User: How does a nanobody grip a site made mostly of loops, where charged side chains lie among greasy and aromatic ones? The target is a DUF4314 domain-containing protein from Bacillota.

Target sequence: MNGFPSQKEVKKIKEQYPKGTRIELISMNDPYSSIEPGTKGTVENIDDIGTLHMKWDNGRTLGVVPGEDSFKVISKPPEESMKQEQSMGGMSM

Starting nanobody: QVQLQESGGGLVQAGGSLRLSCAASGRTSSLNEMGWFRQAPGKEREFVAAIKLSDGSTYDADSVKGRFAISRDNAKNTVYLQMNSLKPEDTAVYYCAAVTIHQPNLLYGENIYWGQGTQVTVSS

Predicted structure:
């Protein structure tokens, strides 16, 4: 469907912005948005249409849409480097 | 920016049917979900039905289940509320509502676009 990302695109978004990613908003393409440019927040999850659900430092939760909104990544989460499982590192024993 | 325009309201006898329409205009590609709320005199606005634009799935309030059906056109910028087996208790102003892809859904969205409302009156 036009206007929604494919599942392949959503998968790439989830890989690019894992939970814990810190971002700074540059602009939001939502006429009701009151989130100030320059506001920083943390990605909580990515939904099935690719929207980044946020925990902004000001307490708001309005999401961010890659390709529609403008933002920059400040940092990636600690230990995010693709720890697919919790403590299963002994699986290859 | 999104504008919502309802149509199809009116006076109908109990047991009758009515179809409401809501046309969205403006930046409709940013919409995630559209639906309907209603408000009877002296009561709070209440949820009626919604349709998720990404996959066409729907959900509705228990008070209308089995009687009302929400649907959409192929372009996903017009939604319809088919109202069957109408009761006097269904009398209300019906409001079209929408949320953008920045919001989870109509029930928990913080920035809801509203139409101006259309009156439905069900006489006994």
């Amino acid at each position: 469907m036009n206007g929604f990302p494919s599942q392949k695109e959503v998968k790439k978004i989830k890989e690019q912005y894992p939970k814990g990613t810190r971002i700074e908003l540059i602009s939001m393409n939502d006429p009701y948005s009151s989130i100030e440019p320059g506001t920083k927040g943390t990605v909580e999850n990515i939904d099935d249409i690719g929207t980044l659900h946020m925990k902004w430092d000001n307490g708001r939760t309005l999401g961010v849409v890659p390709g529609e909104d403008s933002f920059k990544v400040i940092s990636k989460p600690p230990e995010e480097s693709m720890k697919q499982e919790q403590s299963m590192g002994g699986m290859s024993m | 920016q999104v504008q919502l325009q309802e149509s199809g309201g009116g006076l109908v006898q109990a047991g009758g049917s009515l179809r409401l329409s809501c046309a969205a205009s403006g930046r409709t590609s940013s919409l995630n979900e559209m639906g309907w709320f209603r408000q009877a005199p002296g009561k709070e606005r209440e949820f009626v039905a919604a349709i998720k634009l990404s996959d066409g799935s729907t959900y509705d309030a228990d008070s209308v289940k089995g009687r009302f059906a929400i649907s959409r056109d192929n372009a996903k910028n017009t939604v319809y509320l088919q109202m069957n087996s109408l009761k006097p208790e269904d009398t209300a102003v019906y409001y079209c509502a929408a949320v953008t892809i920045h919001q989870p859904n109509l029930l928990y969205g913080e920035n809801i676009y509203w139409g101006q409302g259309t009156q439905v009156t069900v006489s006994s």

Advisor: It has to cover nonpolar surface while finding partners for the polar groups it buries. All structures and binding effects here are calculated, with none measured. Numbering runs sequentially along each chain, without an antibody scheme. Mutations are always in the nanobody, and each design is compared with the parent sequence, the best one so far.

User: What does His102Asn + Gln103Trp do in CDR3?

Advisor: The starting nanobody has no reliable pose, so neither original residue has known contacts. Computed binding goes down. The mutant is not placed reliably either, leaving no structural explanation.

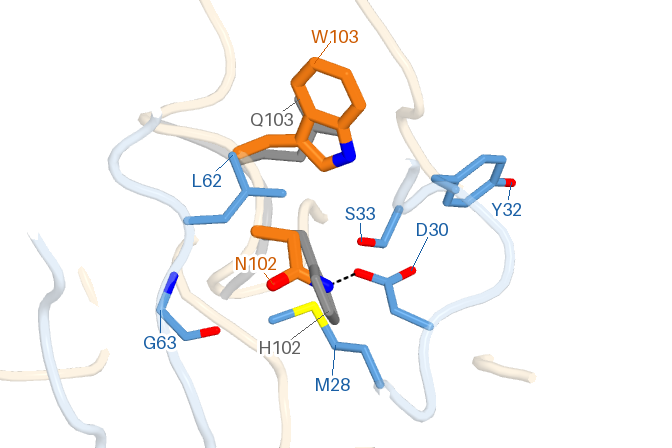
His102Asn + Gln103Trp near target Met28, Asp30 and Leu62, with the old binder laid onto the new pose, old side chains gray, new ones orange and target residues blue. Only one of the repeated predictions is pictured each time, with dashes for its possible hydrogen bonds; the text follows the consensus of the predictions, so the two can differ.

User: And Ser54Phe + Gly109Ala?

Advisor: These lie in CDR2 and CDR3, again with no dependable contacts beforehand. The pair is predicted to stabilize the complex and becomes the parent sequence. A defined pose appears, with Phe54 against target Phe4 and Ile49, while Ala109 makes no lasting contact. The ring plausibly covers a hydrophobic patch, though this design cannot separate the mutations.

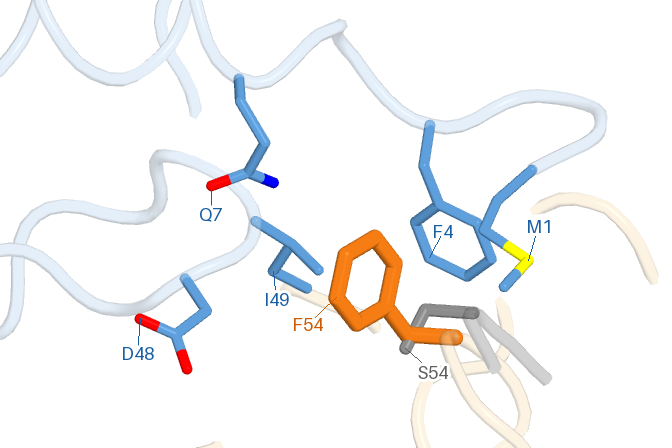
Ser54Phe beside target Phe4, Asp48 and Ile49.

User: What happens with Phe54Ser, keeping Ala109?

Advisor: This removes the ring lying against target Phe4 and Ile49. Computed binding goes down. Serine still meets Phe4 but loses Ile49, and a new salt bridge from nanobody Lys52 to target Asp48 does not compensate. That isolates a contribution from Phe54, probably through nonpolar burial.

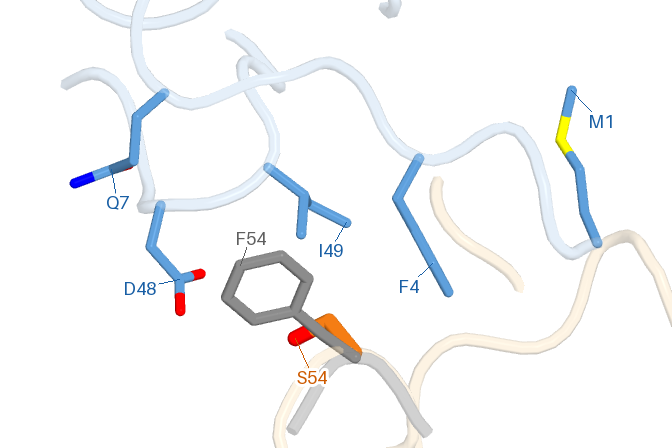
Phe54Ser near target Phe4 and Ile49.

User: What about Asn32Tyr + Glu110Tyr?

Advisor: Asn32 in CDR1 touches target Ile49. Glu110 in CDR3 lies along target Arg60, Thr61 and Leu62, forming a salt bridge with Arg60 and hydrogen bonds to the Thr61 side chain and the backbone of Thr61 and Leu62. The change is computed to be strongly unfavorable. No trustworthy pose remains. Tyrosine cannot reproduce the carboxylate's network, a likely cause, although the CDR1 mutation may contribute.

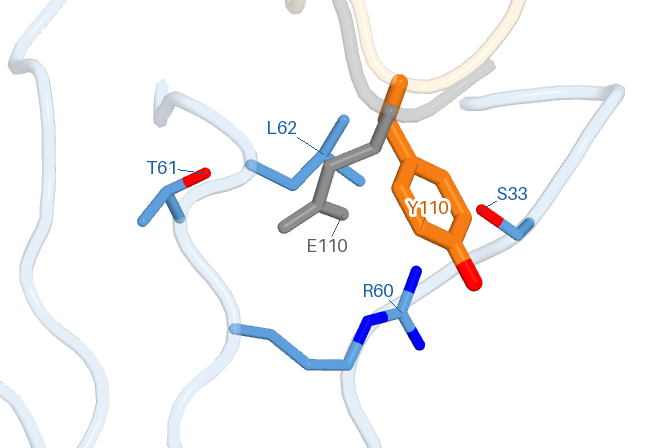
Glu110Tyr beside target Arg60, Thr61 and Leu62.

User: How does Glu110Met + Asn111Ser fare?

Advisor: Glu110 holds that polar network, and neighboring Asn111 rests against target Tyr32. Computed binding goes down sharply, and the pose becomes uncertain. Methionine has similar reach to glutamate but no charge. Both designs replacing Glu110 suggest that the carboxylate matters, though neither changes it alone.

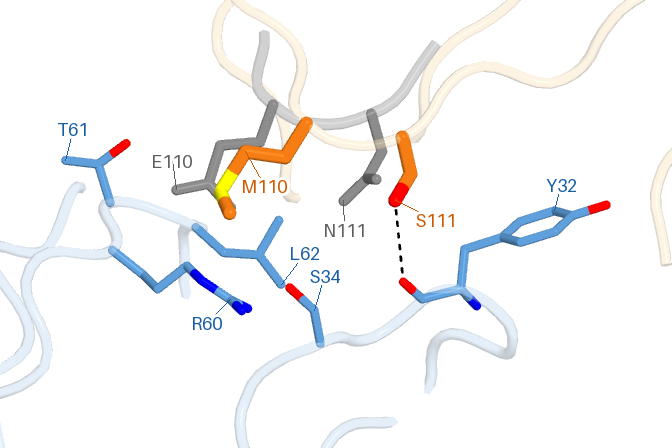
Glu110Met + Asn111Ser with target Tyr32, Arg60, Thr61 and Leu62.

User: What does Ile101Arg + Pro104Asn do?

Advisor: In CDR3, Ile101 contacts target Ile49 and Val65, and its backbone hydrogen-bonds to Thr51; Pro104 sits against target His53. These mutations are predicted to destabilize the complex. Arg101 keeps the nonpolar partners and adds Phe4 but loses the Thr51 bond, while Asn104 only grazes His53. Nanobody Asn32 also leaves Ile49, and Glu110 loses its bond to the Thr61 side chain. The loop may sit less snugly, through either mutation.

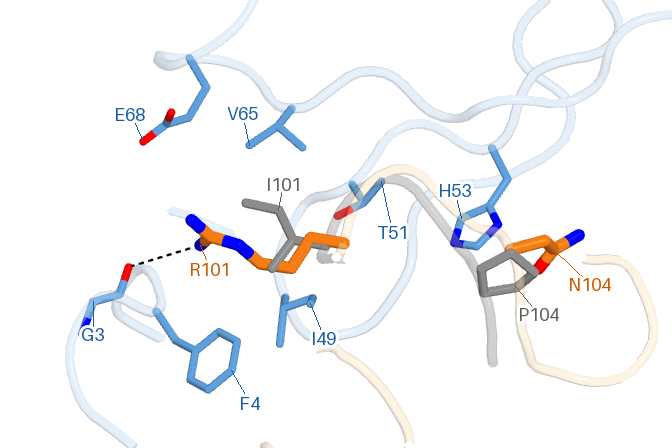
Ile101Arg + Pro104Asn near target Phe4, Ile49, Thr51, His53 and Val65.

User: And Thr100Tyr + Ile101Met?

Advisor: Thr100 only brushes target Asp30, whereas Ile101 engages Ile49, Val65 and Thr51. The combination is computed to be unfavorable. With no reliable pose, crowding by tyrosine and the loss of isoleucine's branched shape both remain guesses.

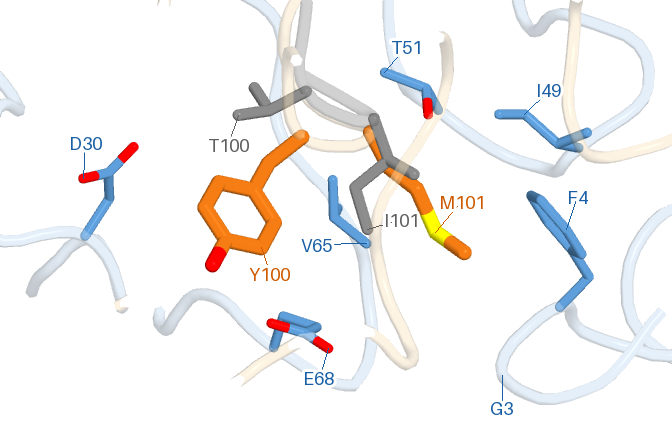
Thr100Tyr + Ile101Met near target Asp30, Ile49 and Val65.

User: What comes of Ile101Leu + His102Tyr?

Advisor: Ile101 sits against target Ile49 and Val65. His102 contacts target Met28, Asp30, Leu62, Gly63, Val65 and Asp69, hydrogen-bonding to Asp69 and, backbone to backbone, to Gly63. Computed binding goes down, and the nanobody can no longer be placed with confidence. A larger ring may fit poorly among these acidic residues, but leucine could share responsibility.

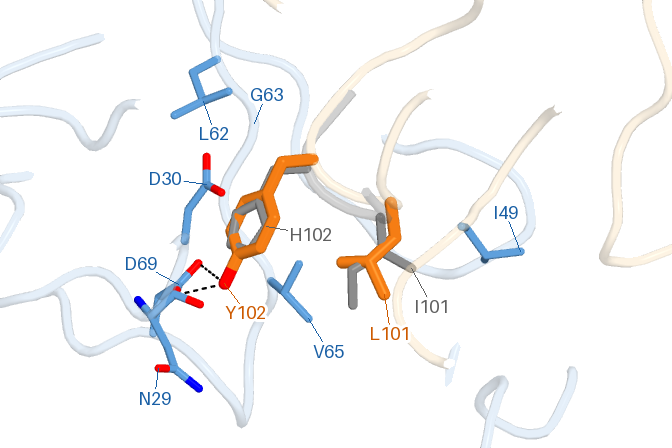
Ile101Leu + His102Tyr near target Asp30, Ile49, Gly63, Val65 and Asp69.

User: What is the effect of Asp55Tyr in CDR2?

Advisor: Asp55 has no persistent contact with the target. Replacing it is predicted to destabilize the complex, and the pose turns unreliable. The contacts do not explain this.

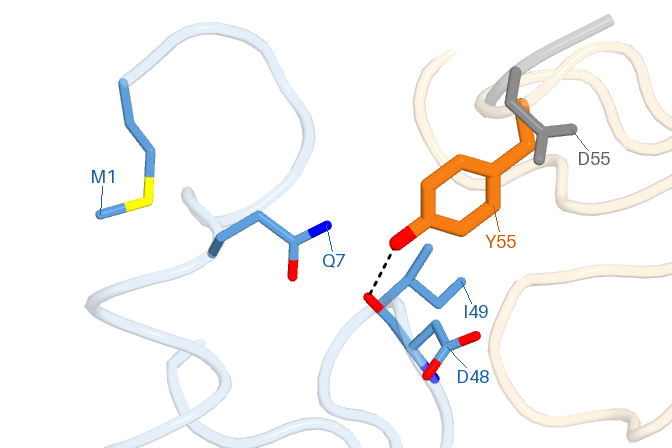
Asp55Tyr with target Met1, Gln7, Asp48 and Ile49.

User: What about Ile101Leu by itself?

Advisor: The original isoleucine meets target Ile49 and Val65, with its backbone bonded to Thr51. Its isomer is computed to be unfavorable. Leucine touches Phe4 and Val65 but loses Ile49 and the Thr51 bond, and nanobody Asn32 loses Ile49 too. Shape therefore seems to matter beyond hydrophobicity: branching next to the backbone may help set the loop.

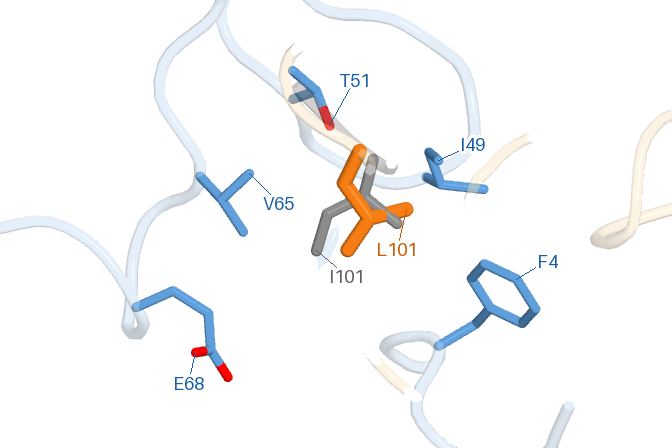
Ile101Leu among target Phe4, Ile49, Thr51 and Val65.

User: And His102Phe?

Advisor: The histidine lies among target Met28, Asp30, Leu62 and Val65, hydrogen-bonded to Asp69 and the Gly63 backbone. Computed binding goes down steeply, with no credible pose left. Phenylalanine has no side-chain donor for Asp69, and probably puts a nonpolar ring against carboxylates that need polar partners.

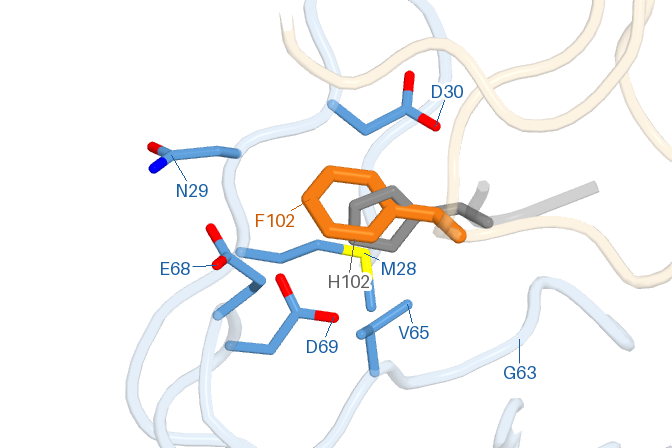
His102Phe near target Asp30, Glu68 and Asp69.

User: How does Asp55Glu turn out?

Advisor: It lengthens a side chain that has no regular partner on the target, preserving its charge. The mutation is computed to be unfavorable, and the pose is again uncertain. Aspartate might support the shape of CDR2, but the contacts offer no evidence.

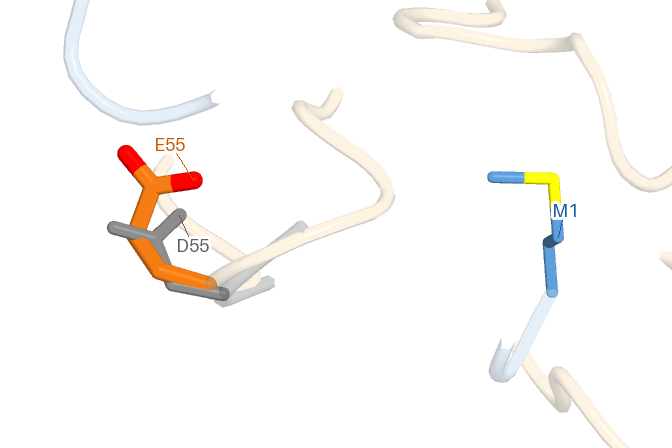
Asp55Glu with target Met1.

User: What does Phe54Ile do?

Advisor: It swaps the ring touching target Phe4 and Ile49 for a branched aliphatic group. That is predicted to destabilize the complex. No dependable pose emerges, so hydrophobicity alone appears insufficient here.

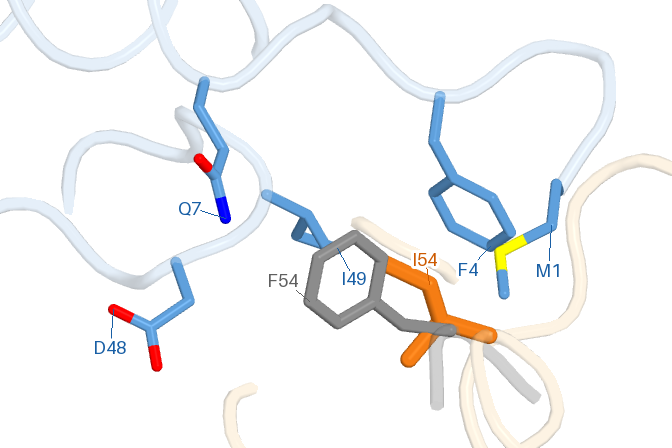
Phe54Ile near target Phe4 and Ile49.

User: And Leu31Glu + Phe54Tyr?

Advisor: Leu31 in CDR1 skims target Phe4, while Phe54 covers Phe4 and Ile49. Computed binding goes down. Glu31 still skims Phe4, and Tyr54 keeps the ring's partners and adds Asp48, but nanobody Asn32 loses Ile49. Added polarity beside a greasy patch may be costly, whichever mutation is responsible.

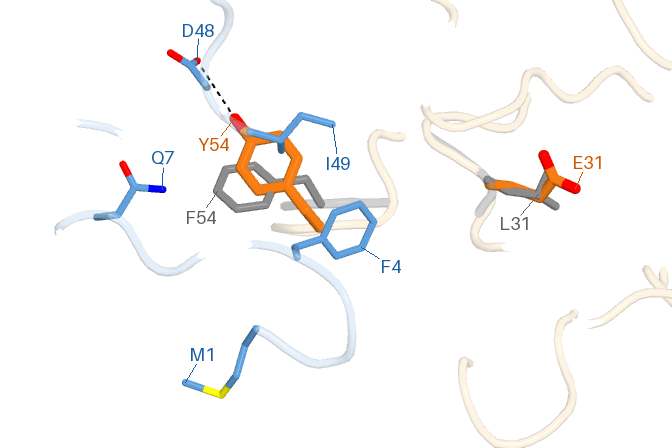
Leu31Glu + Phe54Tyr near target Phe4, Asp48 and Ile49.

User: What happens with Phe54Leu + Tyr113Phe?

Advisor: Phe54 meets target Phe4 and Ile49, and Tyr113 in CDR3 leans on target Tyr32. Together the mutations are computed to be unfavorable. Both new residues keep those partners, and nanobody Asn111 gains a hydrogen bond to target Ser33. The contacts give no clear reason, though leucine may cover the patch less fully than a ring.

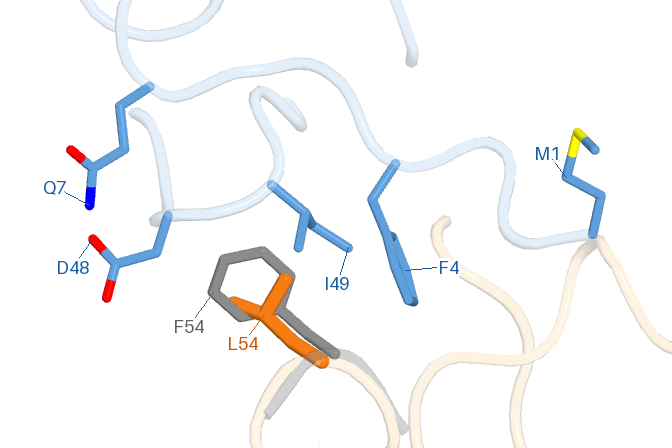
Phe54Leu beside target Phe4 and Ile49.

User: What about Ile112Pro in CDR3?

Advisor: Ile112 makes only slight contact with target Tyr32. With proline, computed binding goes down. The slight contact persists, so the cost may come from the backbone, which proline restricts and deprives of a hydrogen-bond donor.

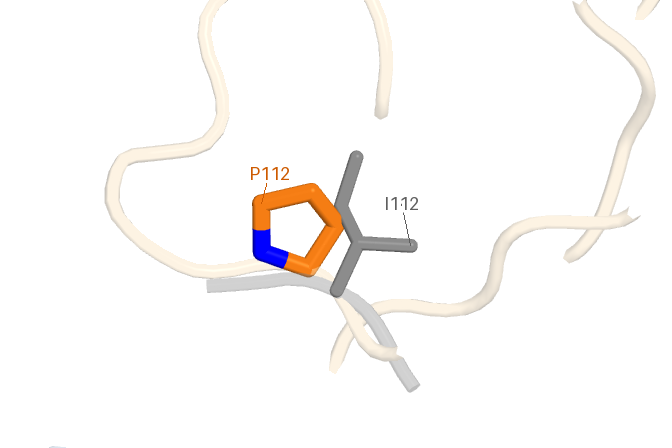
Ile112Pro, with no target residue close enough to be drawn.

User: And His102Arg?

Advisor: His102 bonds to target Asp69 and the Gly63 backbone, and also touches Met28, Asp30, Leu62 and Val65. Arginine is predicted to stabilize the complex greatly, and this design becomes the parent sequence. It forms salt bridges with Asp30, Glu68 and Asp69 while keeping Met28, Leu62 and the Gly63 bond. Elsewhere, nanobody Phe54 gains target Asp48 and nanobody Gln103 leaves Leu62. A long, positively charged donor likely satisfies this acidic cluster better than histidine, and better than the uncharged aromatic replacements.

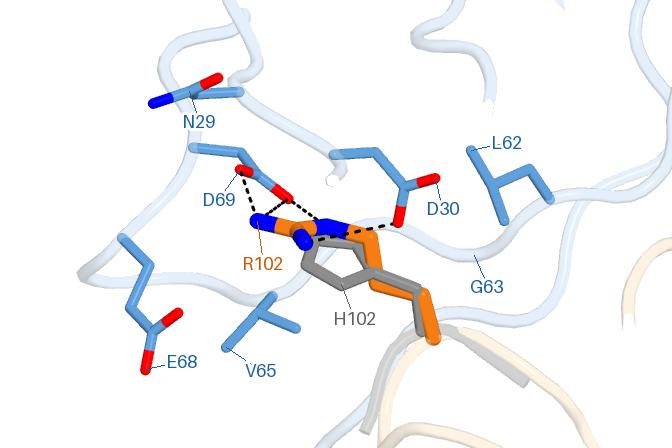
His102Arg among target Asp30, Gly63, Glu68 and Asp69.

User: What does Pro104Tyr do in that background?

Advisor: Pro104 rests on target His53, in a strand. Computed binding is essentially unchanged, so the parent sequence stays. Tyrosine contacts the same histidine, suggesting that extra bulk adds little here.

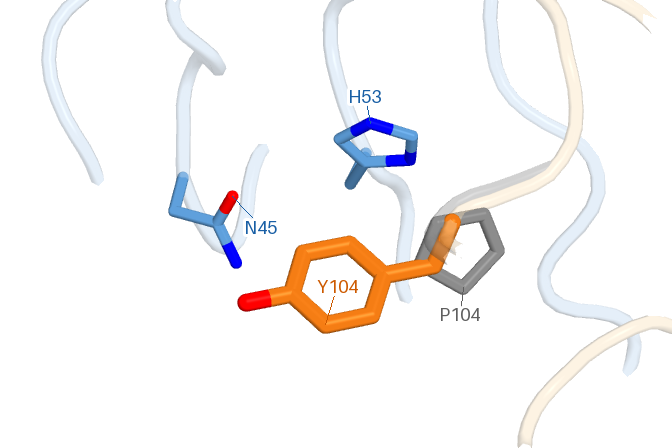
Pro104Tyr near target Asn45 and His53.

User: How about Pro104Lys + Tyr113Leu?

Advisor: Pro104 touches target His53, and Tyr113 touches target Tyr32. Computed binding goes up, and both mutations enter the parent sequence. Lys104 only brushes Asn45 and His53, while Leu113 keeps Tyr32. Nanobody Arg102 now also packs against Asp30, and the backbone of nanobody Ile112 loses a hydrogen bond to Tyr32. The loop may settle better, but neither mutation can be credited alone.

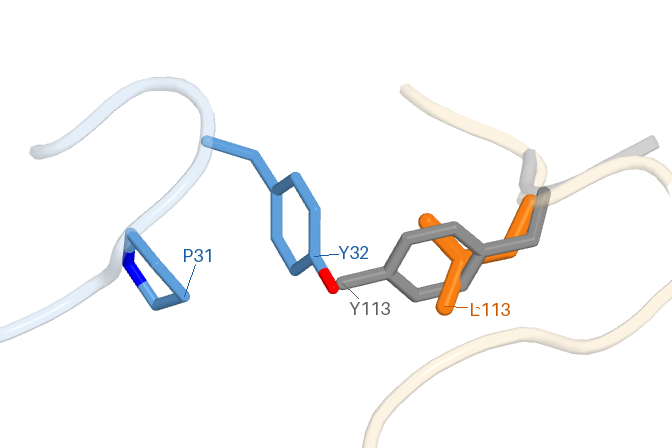
Tyr113Leu beside target Pro31 and Tyr32.

User: Which design is best overall?

Advisor: The one carrying Ser54Phe + His102Arg + Pro104Lys + Gly109Ala + Tyr113Leu. Its interface is confidently modelled, and its predicted binding is far stronger than that of the starting nanobody.

Final sequence: QVQLQESGGGLVQAGGSLRLSCAASGRTSSLNEMGWFRQAPGKEREFVAAIKLFDGSTYDADSVKGRFAISRDNAKNTVYLQMNSLKPEDTAVYYCAAVTIRQKNLLYAENILWGQGTQVTVSS

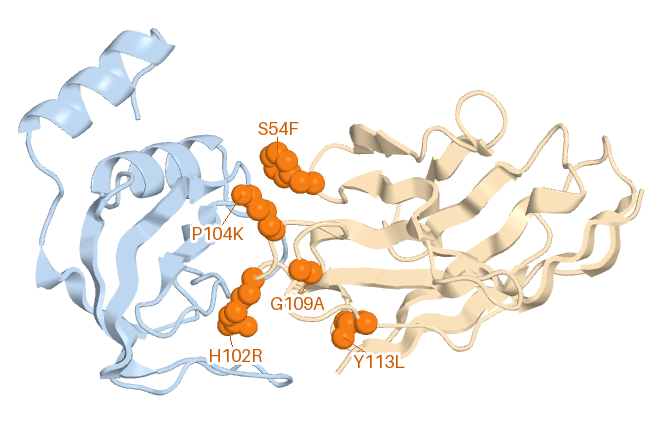
The whole final complex, with the target pale blue, the binder pale orange and side chains that differ from the start as orange spheres.

User: So what does this target want from a binder?

Advisor: The predictions favor opposite charges at separate spots: Arg102 for target Asp30, Glu68 and Asp69, and Glu110 for target Arg60 and the adjoining backbone, although Glu110 is never tested alone. They also favor specific nonpolar shapes, with Phe54 against target Phe4 and Ile49, and Ile101 against Ile49 and Val65. Backbone hydrogen bonds from nanobody positions 101 and 102 to target Thr51 and Gly63 accompany these contacts. Target Tyr32 is met by nanobody Thr100, Leu113 and the backbone of framework Val2, while position 104 appears tolerant.

The predictions argue against phenylalanine or tyrosine at 102, losing the carboxylate at 110, smaller side chains at 54, leucine at 101 and proline at 112. They also favor leaving Asp55 in place, even without a lasting target contact.